Biochemist: The target is a RelE/ParE family toxin from a type II toxin-antitoxin system of Enterobacterales, and the binder is a nanobody, numbered sequentially along its chain.

Target sequence: MKCSNHYYNSRHNEKGLFMGFTLYVHKRFDRVFKKTRLTDSVLCYAEGDVITGVFEADLGGGVIKKRLALHQGKRGGVRTVIFFRQGTNLVYYDGWVKNLSRKYAREIDEDQLDTYRDVARMFFRANSEVMSLLVRSGMVREVKCNEN

Starting nanobody: QVQLQESGGGLVQPGGSLRLSCAASGFTEYIGVVGWFRQAPGKEREFVAASRWSGSSTNYADSVKGRFTISTDNAKNTVYLQMNSLNSGDTAVYYCAAELFTPYPYTNPDEYLYWGQGTQVTVSS

Computed backbone of the complex, before any changes:
């Protein structure tokens, strides 16, 4: 198909050249969501949102909170913790299924936020050689969006 | 890759003190956690202490709490284990371990990919 629009799912210039950014999913994220219907296509779509500033909270240090829908409607979605800055790869790191109980919602406390920022900083410093090592070791997996 | 080299082991009397050092090289800016494990002859390797590389979070085995202190010096890429009030049960080969891209000071040795060669600590009267 010659008419597909790629702009919301990936970053590239007007000639279709990619700027070297890749989507990664951390093994912690996969472990949290292994029993959900959260697919790579949903993650790829949400990457476009994050790159354009559409997310629930910027928690500082490149730590972003983003809601994703599991099904039509928004009642049983998930919360995800994403590491991203403009000009870096995007990493899905952690998350939880939204608790539908109105009394208790999971909040990220100060200690947890500190740990997220520490890990995010390491990912922001990683070059392609280090990321390849992490893929080979199974710590992260690469997701190729729009590779067809 | 991360390379780890322990030093500071030796012979010490009960009640004495000893400080172990572990120098890290290679990929050191990506180290998230470091830990100390020990192994006595005929026994499985056991957890001693672990710390986030930044030093803000630590974890200790019950048998060493209050006697041992793990610390880091990021400028020297070194992790230390200060061991006080040593007893014969502390006799073992002590190993330094590290893992990249994680903030959690794990107690399970299977969480650590990088290991030093070990240094012997012997507590005898």
């Amino acid at each position: 198909m010659k008419c597909s629009n790629h702009y919301y799912n990936s970053r590239h210039n007007e000639k279709g050249l990619f700027m070297g950014f890749t989507l990664y999913v951390h093994k912690r994220f996969d472990r949290v969501f292994k029993k959900t219907r959260l697919t790579d296509s949903v993650l790829c779509y949400a990457e476009g949102d994050v790159i354009t500033g559409v997310f629930e909270a910027d928690l500082g240090g490149g730590v972003i909170k983003k809601r994703l829908a599991l099904h039509q409607g928004k009642r049983g979605g998930v919360r995800t913790v994403i590491f991203f800055r403009q000009g870096t790869n995007l990493v899905y790191y952690d998350g939880w299924v939204k608790n539908l109980s109105r009394k208790y919602a999971r909040e990220i406390d100060e200690d947890q936020l500190d740990t997220y920022r520490d890990v995010a900083r390491m990912f922001f410093r990683a070059n392609s050689e280090v990321m390849s090592l992490l893929v080979r070791s199974g710590m992260v997996r690469e997701v190729k969006c729009n590779e067809n | 890759q991360v390379q780890l080299q322990e030093s500071g082991g030796g012979l010490v009397q009960p009640g004495g003190s000893l400080r172990l050092s572990c120098a890290a090289s290679g990929f050191t800016e990506y180290i998230g956690v470091v830990g100390w494990f020990r192994q006595a002859p005929g026994k499985e390797r056991e957890f001693v202490a672990a710390s986030r590389w930044s030093g803000s979070s630590t974890n200790y085995a019950d048998s060493v709490k209050g006697r041992f202190t793990i610390s880091t010096d990021n400028a020297k890429n070194t992790v230390y284990l200060q061991m006080n009030s040593l007893n014969s049960g502390d006799t073992a080969v002590y190993y330094c371990a590290a893992e990249l891209f994680t903030p959690y000071p794990y107690t399970n040795p299977d969480e650590y990919l990088y290991w030093g060669q070990g240094t012997q600590v012997t507590v005898s009267s």

How does it sit?

Structural biologist: Mostly against the target's helices. In CDR3, F101 nestles among target M122, F123, A126, V130 and L134, P103 rests on T115 and V119, and Y104 hydrogen-bonds to R28 and Q112. In CDR1, F27 meets target L133, and Y30 lies against R125, A126 and V130. CDR2's R52 forms a salt bridge with target D118. All structures and outcomes here are computed, and no affinity is measured.

Biochemist: Each step modifies the baseline, the best design so far. What does E29V do in CDR1?

Structural biologist: The predicted effect is negative. The glutamate only grazes target M122 and R125, yet with valine the model cannot place the nanobody reliably. Such light contacts explain little, and E29 stays.

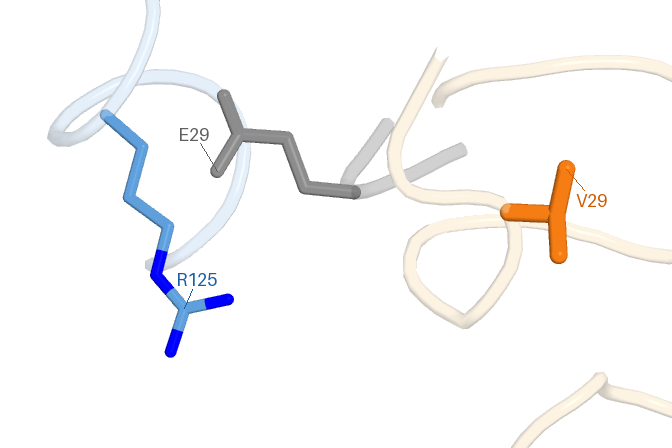
E29V laid onto the earlier pose near target R125, with the old side chain gray, the new orange and target residues blue. Here and below, any dashes link polar atoms that lie close in one sampled model; only those that persist from model to model count as bonds in the text.

Biochemist: And S57R in CDR2?

Structural biologist: Predicted binding is essentially unchanged. Serine has no lasting contact, and arginine merely brushes target T115 without finding a charged partner. The baseline stands.

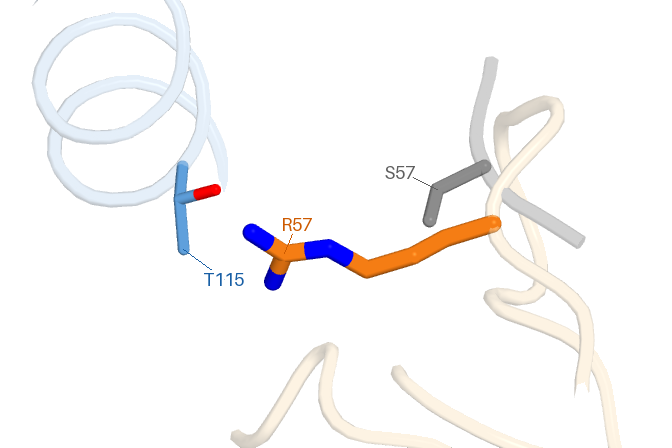
S57R beside target T115.

Biochemist: What about T102N in CDR3?

Structural biologist: It is predicted to boost binding, and is kept. Threonine skims target V119 and asparagine skims M139, so the benefit may be indirect: binder S54 gains a hydrogen bond to target D118, and binder Y104 settles against T115.

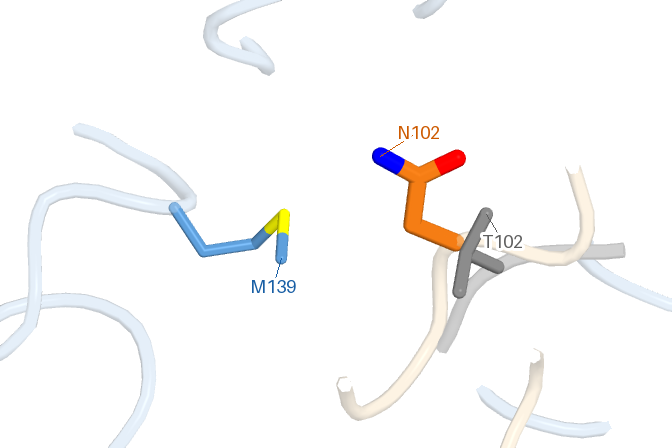
T102N with target M139.

Biochemist: Next door, F101L?

Structural biologist: That is expected to be a much weaker binder, and is dropped. Phenylalanine contacts target M122, F123, V130 and L134, whereas leucine yields no dependable pose. This hydrophobic patch probably needs the ring's broad surface, which a smaller greasy side chain cannot supply.

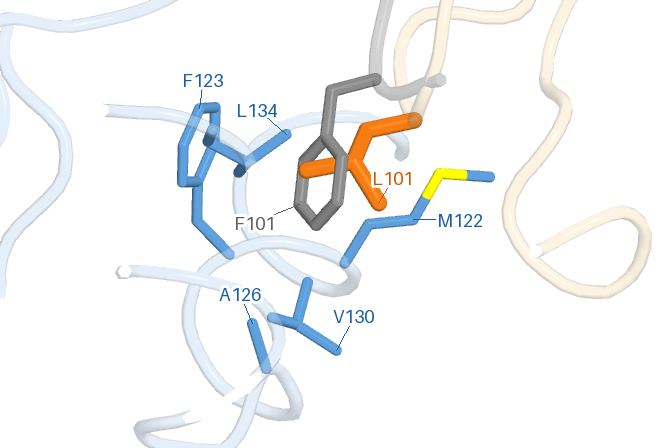
F101L among target M122, F123, A126, V130 and L134.

Biochemist: How does S54L+P103G fare?

Structural biologist: It is a better predicted binder and becomes the baseline. L54 gives up serine's hydrogen bond to target D118, and G103 sits more lightly than proline on T115 and V119. Binder Y30 loses its backbone partner at R125, and Y104 loses packing. In exchange, binder E99 pairs with target K27, the F101 backbone bonds to H26, and R52 reaches D114. Glycine may let CDR3 reseat, though neither replacement is tested alone.

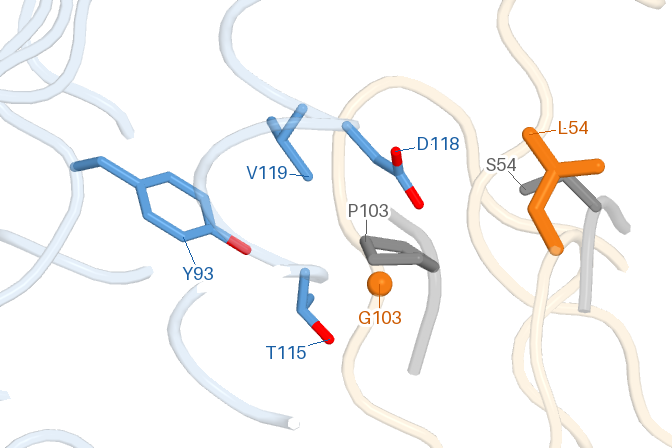
P103G and S54L with target Y93, T115, D118 and V119.

Biochemist: Then F101T+N102F+E111D, all in CDR3?

Structural biologist: By the model, it is less likely to bind. T101 bonds to target H26 and Y93 but leaves A126 and V130. F102 swaps asparagine's hydrogen bond with Y93 for packing on H26, K27, R28 and M139. The nanobody's shortened acid at 111 still pairs with target R31. New backbone bonds form, but binder R52 loses packing. I suspect polar gains cannot repay the missing ring at 101. None is kept.

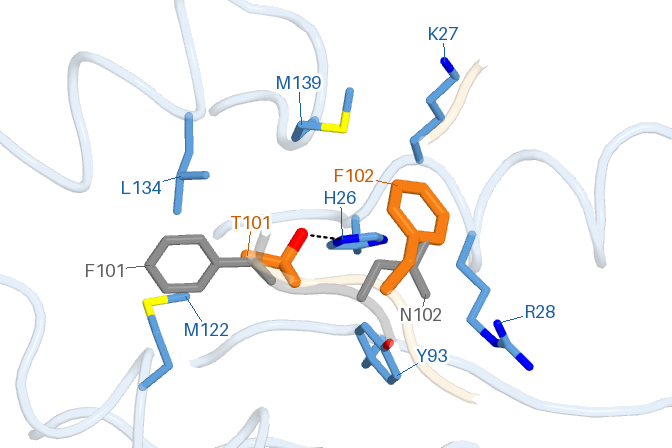
F101T and N102F with target H26, K27, R28, Y93, M122, L134 and M139.

Biochemist: What follows from F27I+Y30M+L113I?

Structural biologist: The set is predicted to diminish binding, so the baseline holds. I27 retains only a trace of phenylalanine's contact with target L133. M30 lies on M122 and R125, leaving tyrosine's partners A126 and V130, while I113 in CDR3 gains only glancing contacts. Thinner coverage of the hydrophobic surface is a plausible cause.

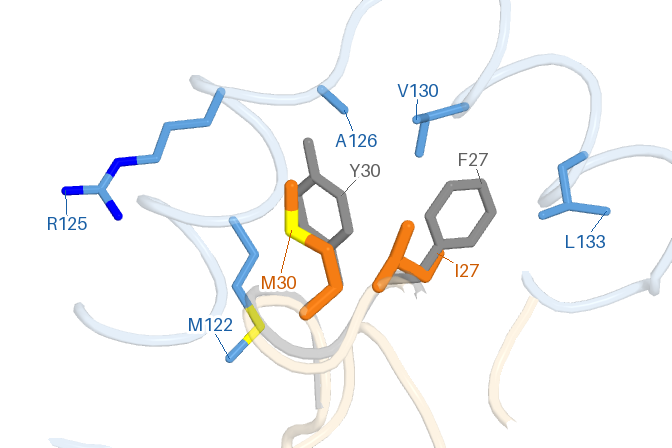
Y30M and F27I with target M122, R125, A126, V130 and L133.

Biochemist: And N102S+Y106G?

Structural biologist: The predicted effect is neutral, and neither is adopted. Serine loses asparagine's hydrogen bond to target Y93, and glycine loses tyrosine's to R28. The binder's G103 backbone picks up Y93 instead, perhaps compensating. Neither original side chain looks indispensable here.

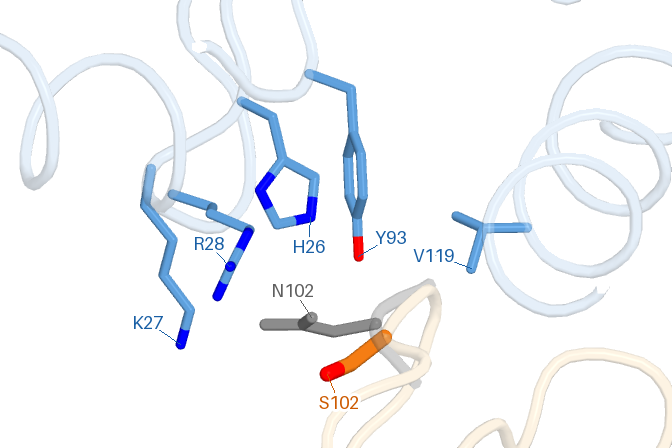
N102S with target H26, K27, R28, Y93 and V119.

Biochemist: What does E29Q+S57R+Y104F give?

Structural biologist: An expected stronger binder, and our new baseline. Y104 had come to barely reach target R28, but F104 fits against R28, Y93, Q112, T115 and Y116, perhaps more easily without a hydroxyl to accommodate. Q29 makes a backbone hydrogen bond with target R125. Binder R57 and R52 both pair with target D111, binder E111 with K27, and the G103 backbone bonds to Y93. S57R alone was neutral earlier, so any contribution from it seems to depend on context.

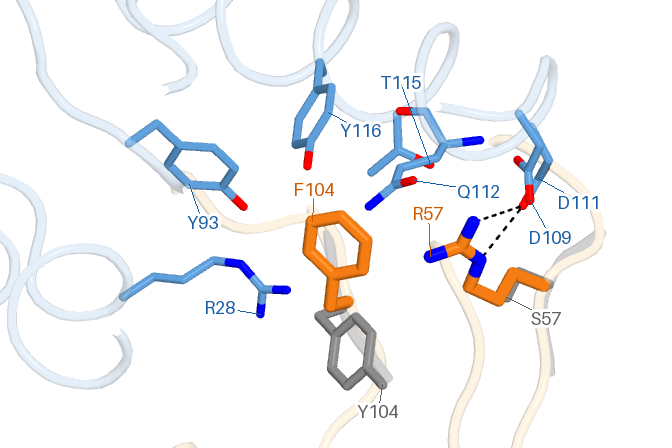
Y104F and S57R with target R28, Y93, D109, D111, Q112, T115 and Y116.

Biochemist: How about E99M in CDR3?

Structural biologist: The predicted effect is strongly negative, and it is set aside. Glutamate forms a salt bridge with target K27 and leans on M139, while the methionine variant has no trustworthy placement. Removing a negative charge opposite this basic patch may be costly in this background.

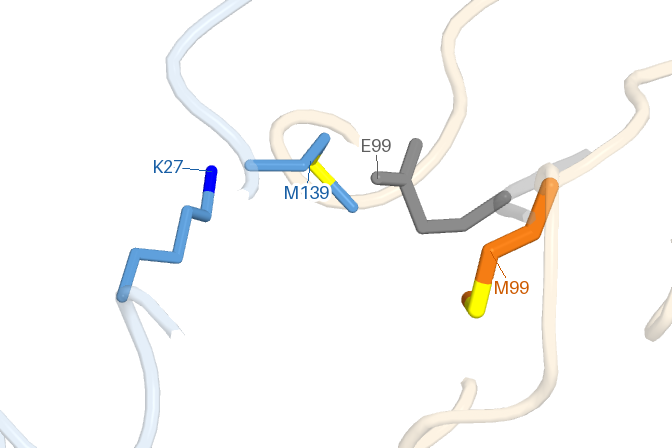
E99M with target K27 and M139.

Biochemist: And R52L+R57K+L100I?

Structural biologist: Predicted binding stays about level, so the baseline remains. L52 forfeits arginine's salt bridges to target D111 and D118 and its hydrogen bond to T115. K57 lets go of D111, position 100 stays peripheral, and binder F104 loses much of its packing. The contacts don't explain why this costs so little, but they caution against calling either arginine essential.

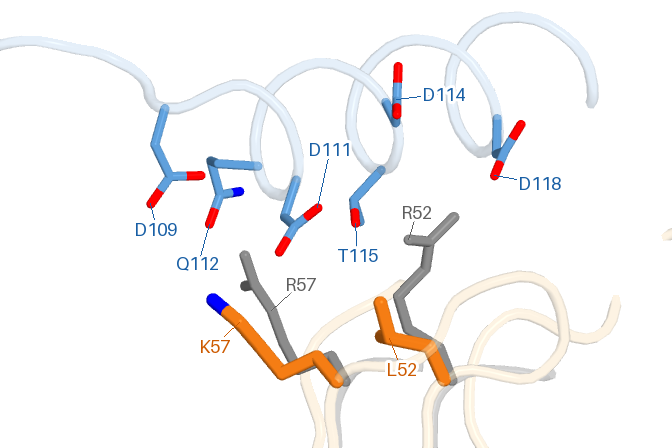
R52L and R57K with target D109, D111, Q112, D114, T115 and D118.

Biochemist: What happens with F27L+Y30L+L113N?

Structural biologist: It is a far poorer predicted binder and is discarded. L27 hardly reaches target L133, and L30 holds V130 but loses M122. N113 skims target K27 and M139, while binder E111 loses its bridge to K27. Again, removing both CDR1 rings accompanies a decline, suggesting that at least one matters.

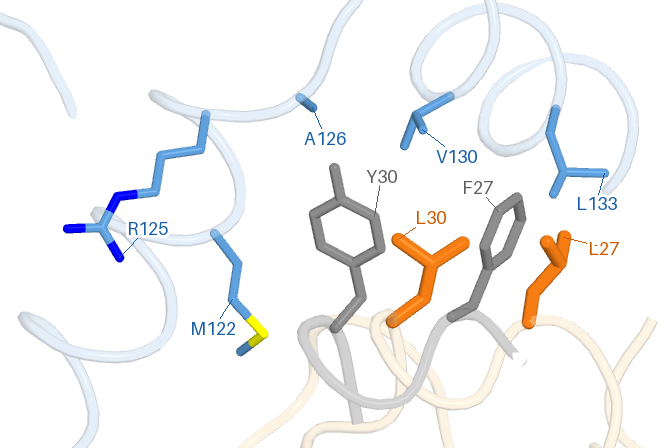
Y30L and F27L with target M122, R125, A126, V130 and L133.

Biochemist: And Q29R+R52S+G103I?

Structural biologist: The model finds it much less likely to bind and offers no convincing pose, so nothing carries forward. In the baseline, Q29 bonds to target R125, R52 to D111, T115 and D118, and the G103 backbone to Y93. Arginine near R125 could be repelled, or isoleucine could crowd the loop, but the causes cannot be separated.

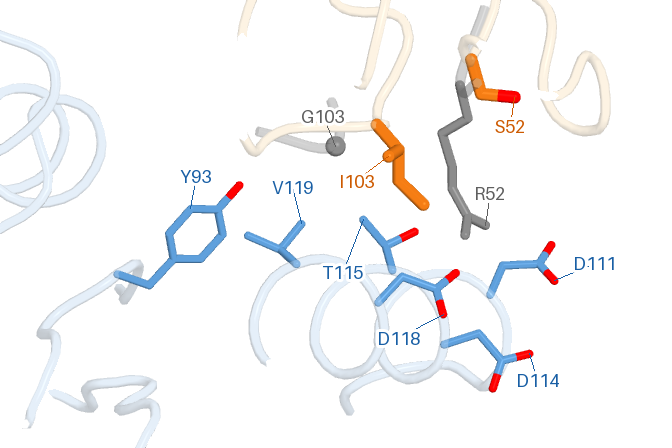
G103I and R52S with target Y93, D111, D114, T115, D118 and V119.

Biochemist: What about E99M+Y106E+L113N?

Structural biologist: The predicted effect is positive, and all three enter the baseline. E106 turns tyrosine's hydrogen bonds with target R28 and R31 into salt bridges, and binder N102 gains packing on Y93. M99 loses the K27 bridge and has no stable contact, while N113 only brushes M139. Since E99M alone was so damaging, its companions apparently offset it, plausibly because E106 restores negative charge facing the same basic helix.

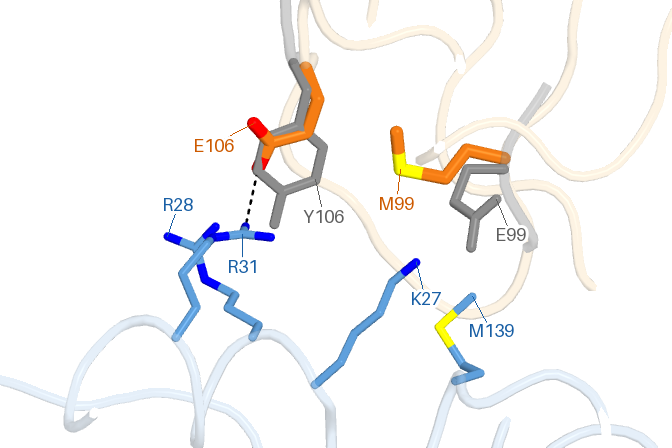
Y106E and E99M with target K27, R28, R31 and M139.

Biochemist: And G32L+E106G?

Structural biologist: This pair is expected to bind more weakly and is not retained. L32 in CDR1 adds packing on target D118, V119 and M122, where glycine barely reached. But G106 abandons the bridges to R28 and R31, and binder R52 loses its hold on target D111 and its packing on D114 and T115. Glycine at 106 was tolerated while E99 was present, so the acid may matter more now, or leucine may displace R52.

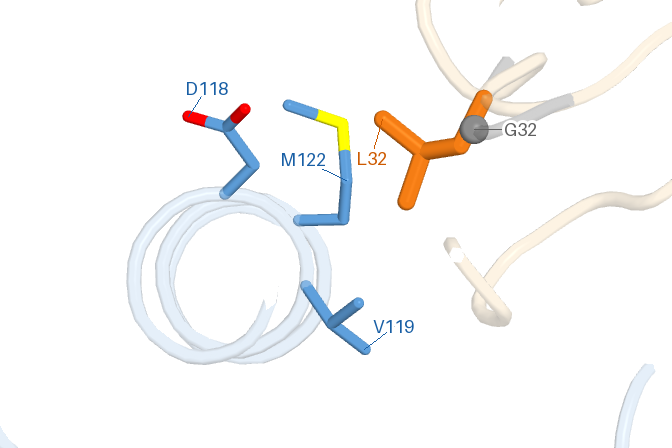
G32L with target D118, V119 and M122.

Biochemist: Which design comes out best overall?

Structural biologist: The one carrying E29Q+S54L+S57R+E99M+T102N+P103G+Y104F+Y106E+L113N. It is a far better predicted binder than the start, with a confidently modelled interface.

Final nanobody: QVQLQESGGGLVQPGGSLRLSCAASGFTQYIGVVGWFRQAPGKEREFVAASRWLGSRTNYADSVKGRFTISTDNAKNTVYLQMNSLNSGDTAVYYCAAMLFNGFPETNPDEYNYWGQGTQVTVSS

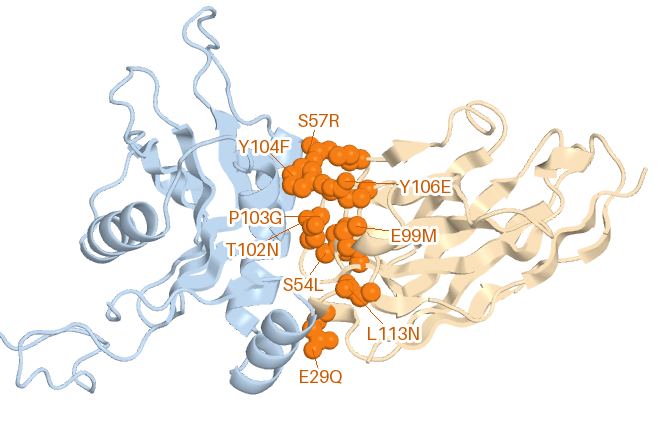
The final complex, with the target pale blue, the binder pale orange and side chains differing from the start as orange spheres.

Biochemist: So what does this target want?

Structural biologist: The predictions favor aromatic coverage of its hydrophobic surface. Binder F101 has the clearest support, sitting on target M122, F123, A126, V130 and L134, with Y30 alongside. F104 fills a neighboring site around target Y93 and Y116, while binder N102 and the G103 backbone hydrogen-bond to Y93.

Around that core, they favor complementary charges. Binder E106 and E111 face target K27, R28 and R31. Binder R52 and R57 face the acidic D109, D111 and D118, although these arginines appear more replaceable.

They argue against shrinking F101, removing both CDR1 rings, putting valine at 29, or taking an acid away from the basic helix without supplying another. Extra contacts alone do not guarantee better predicted binding, and a replacement that hurts alone can be tolerated in different company.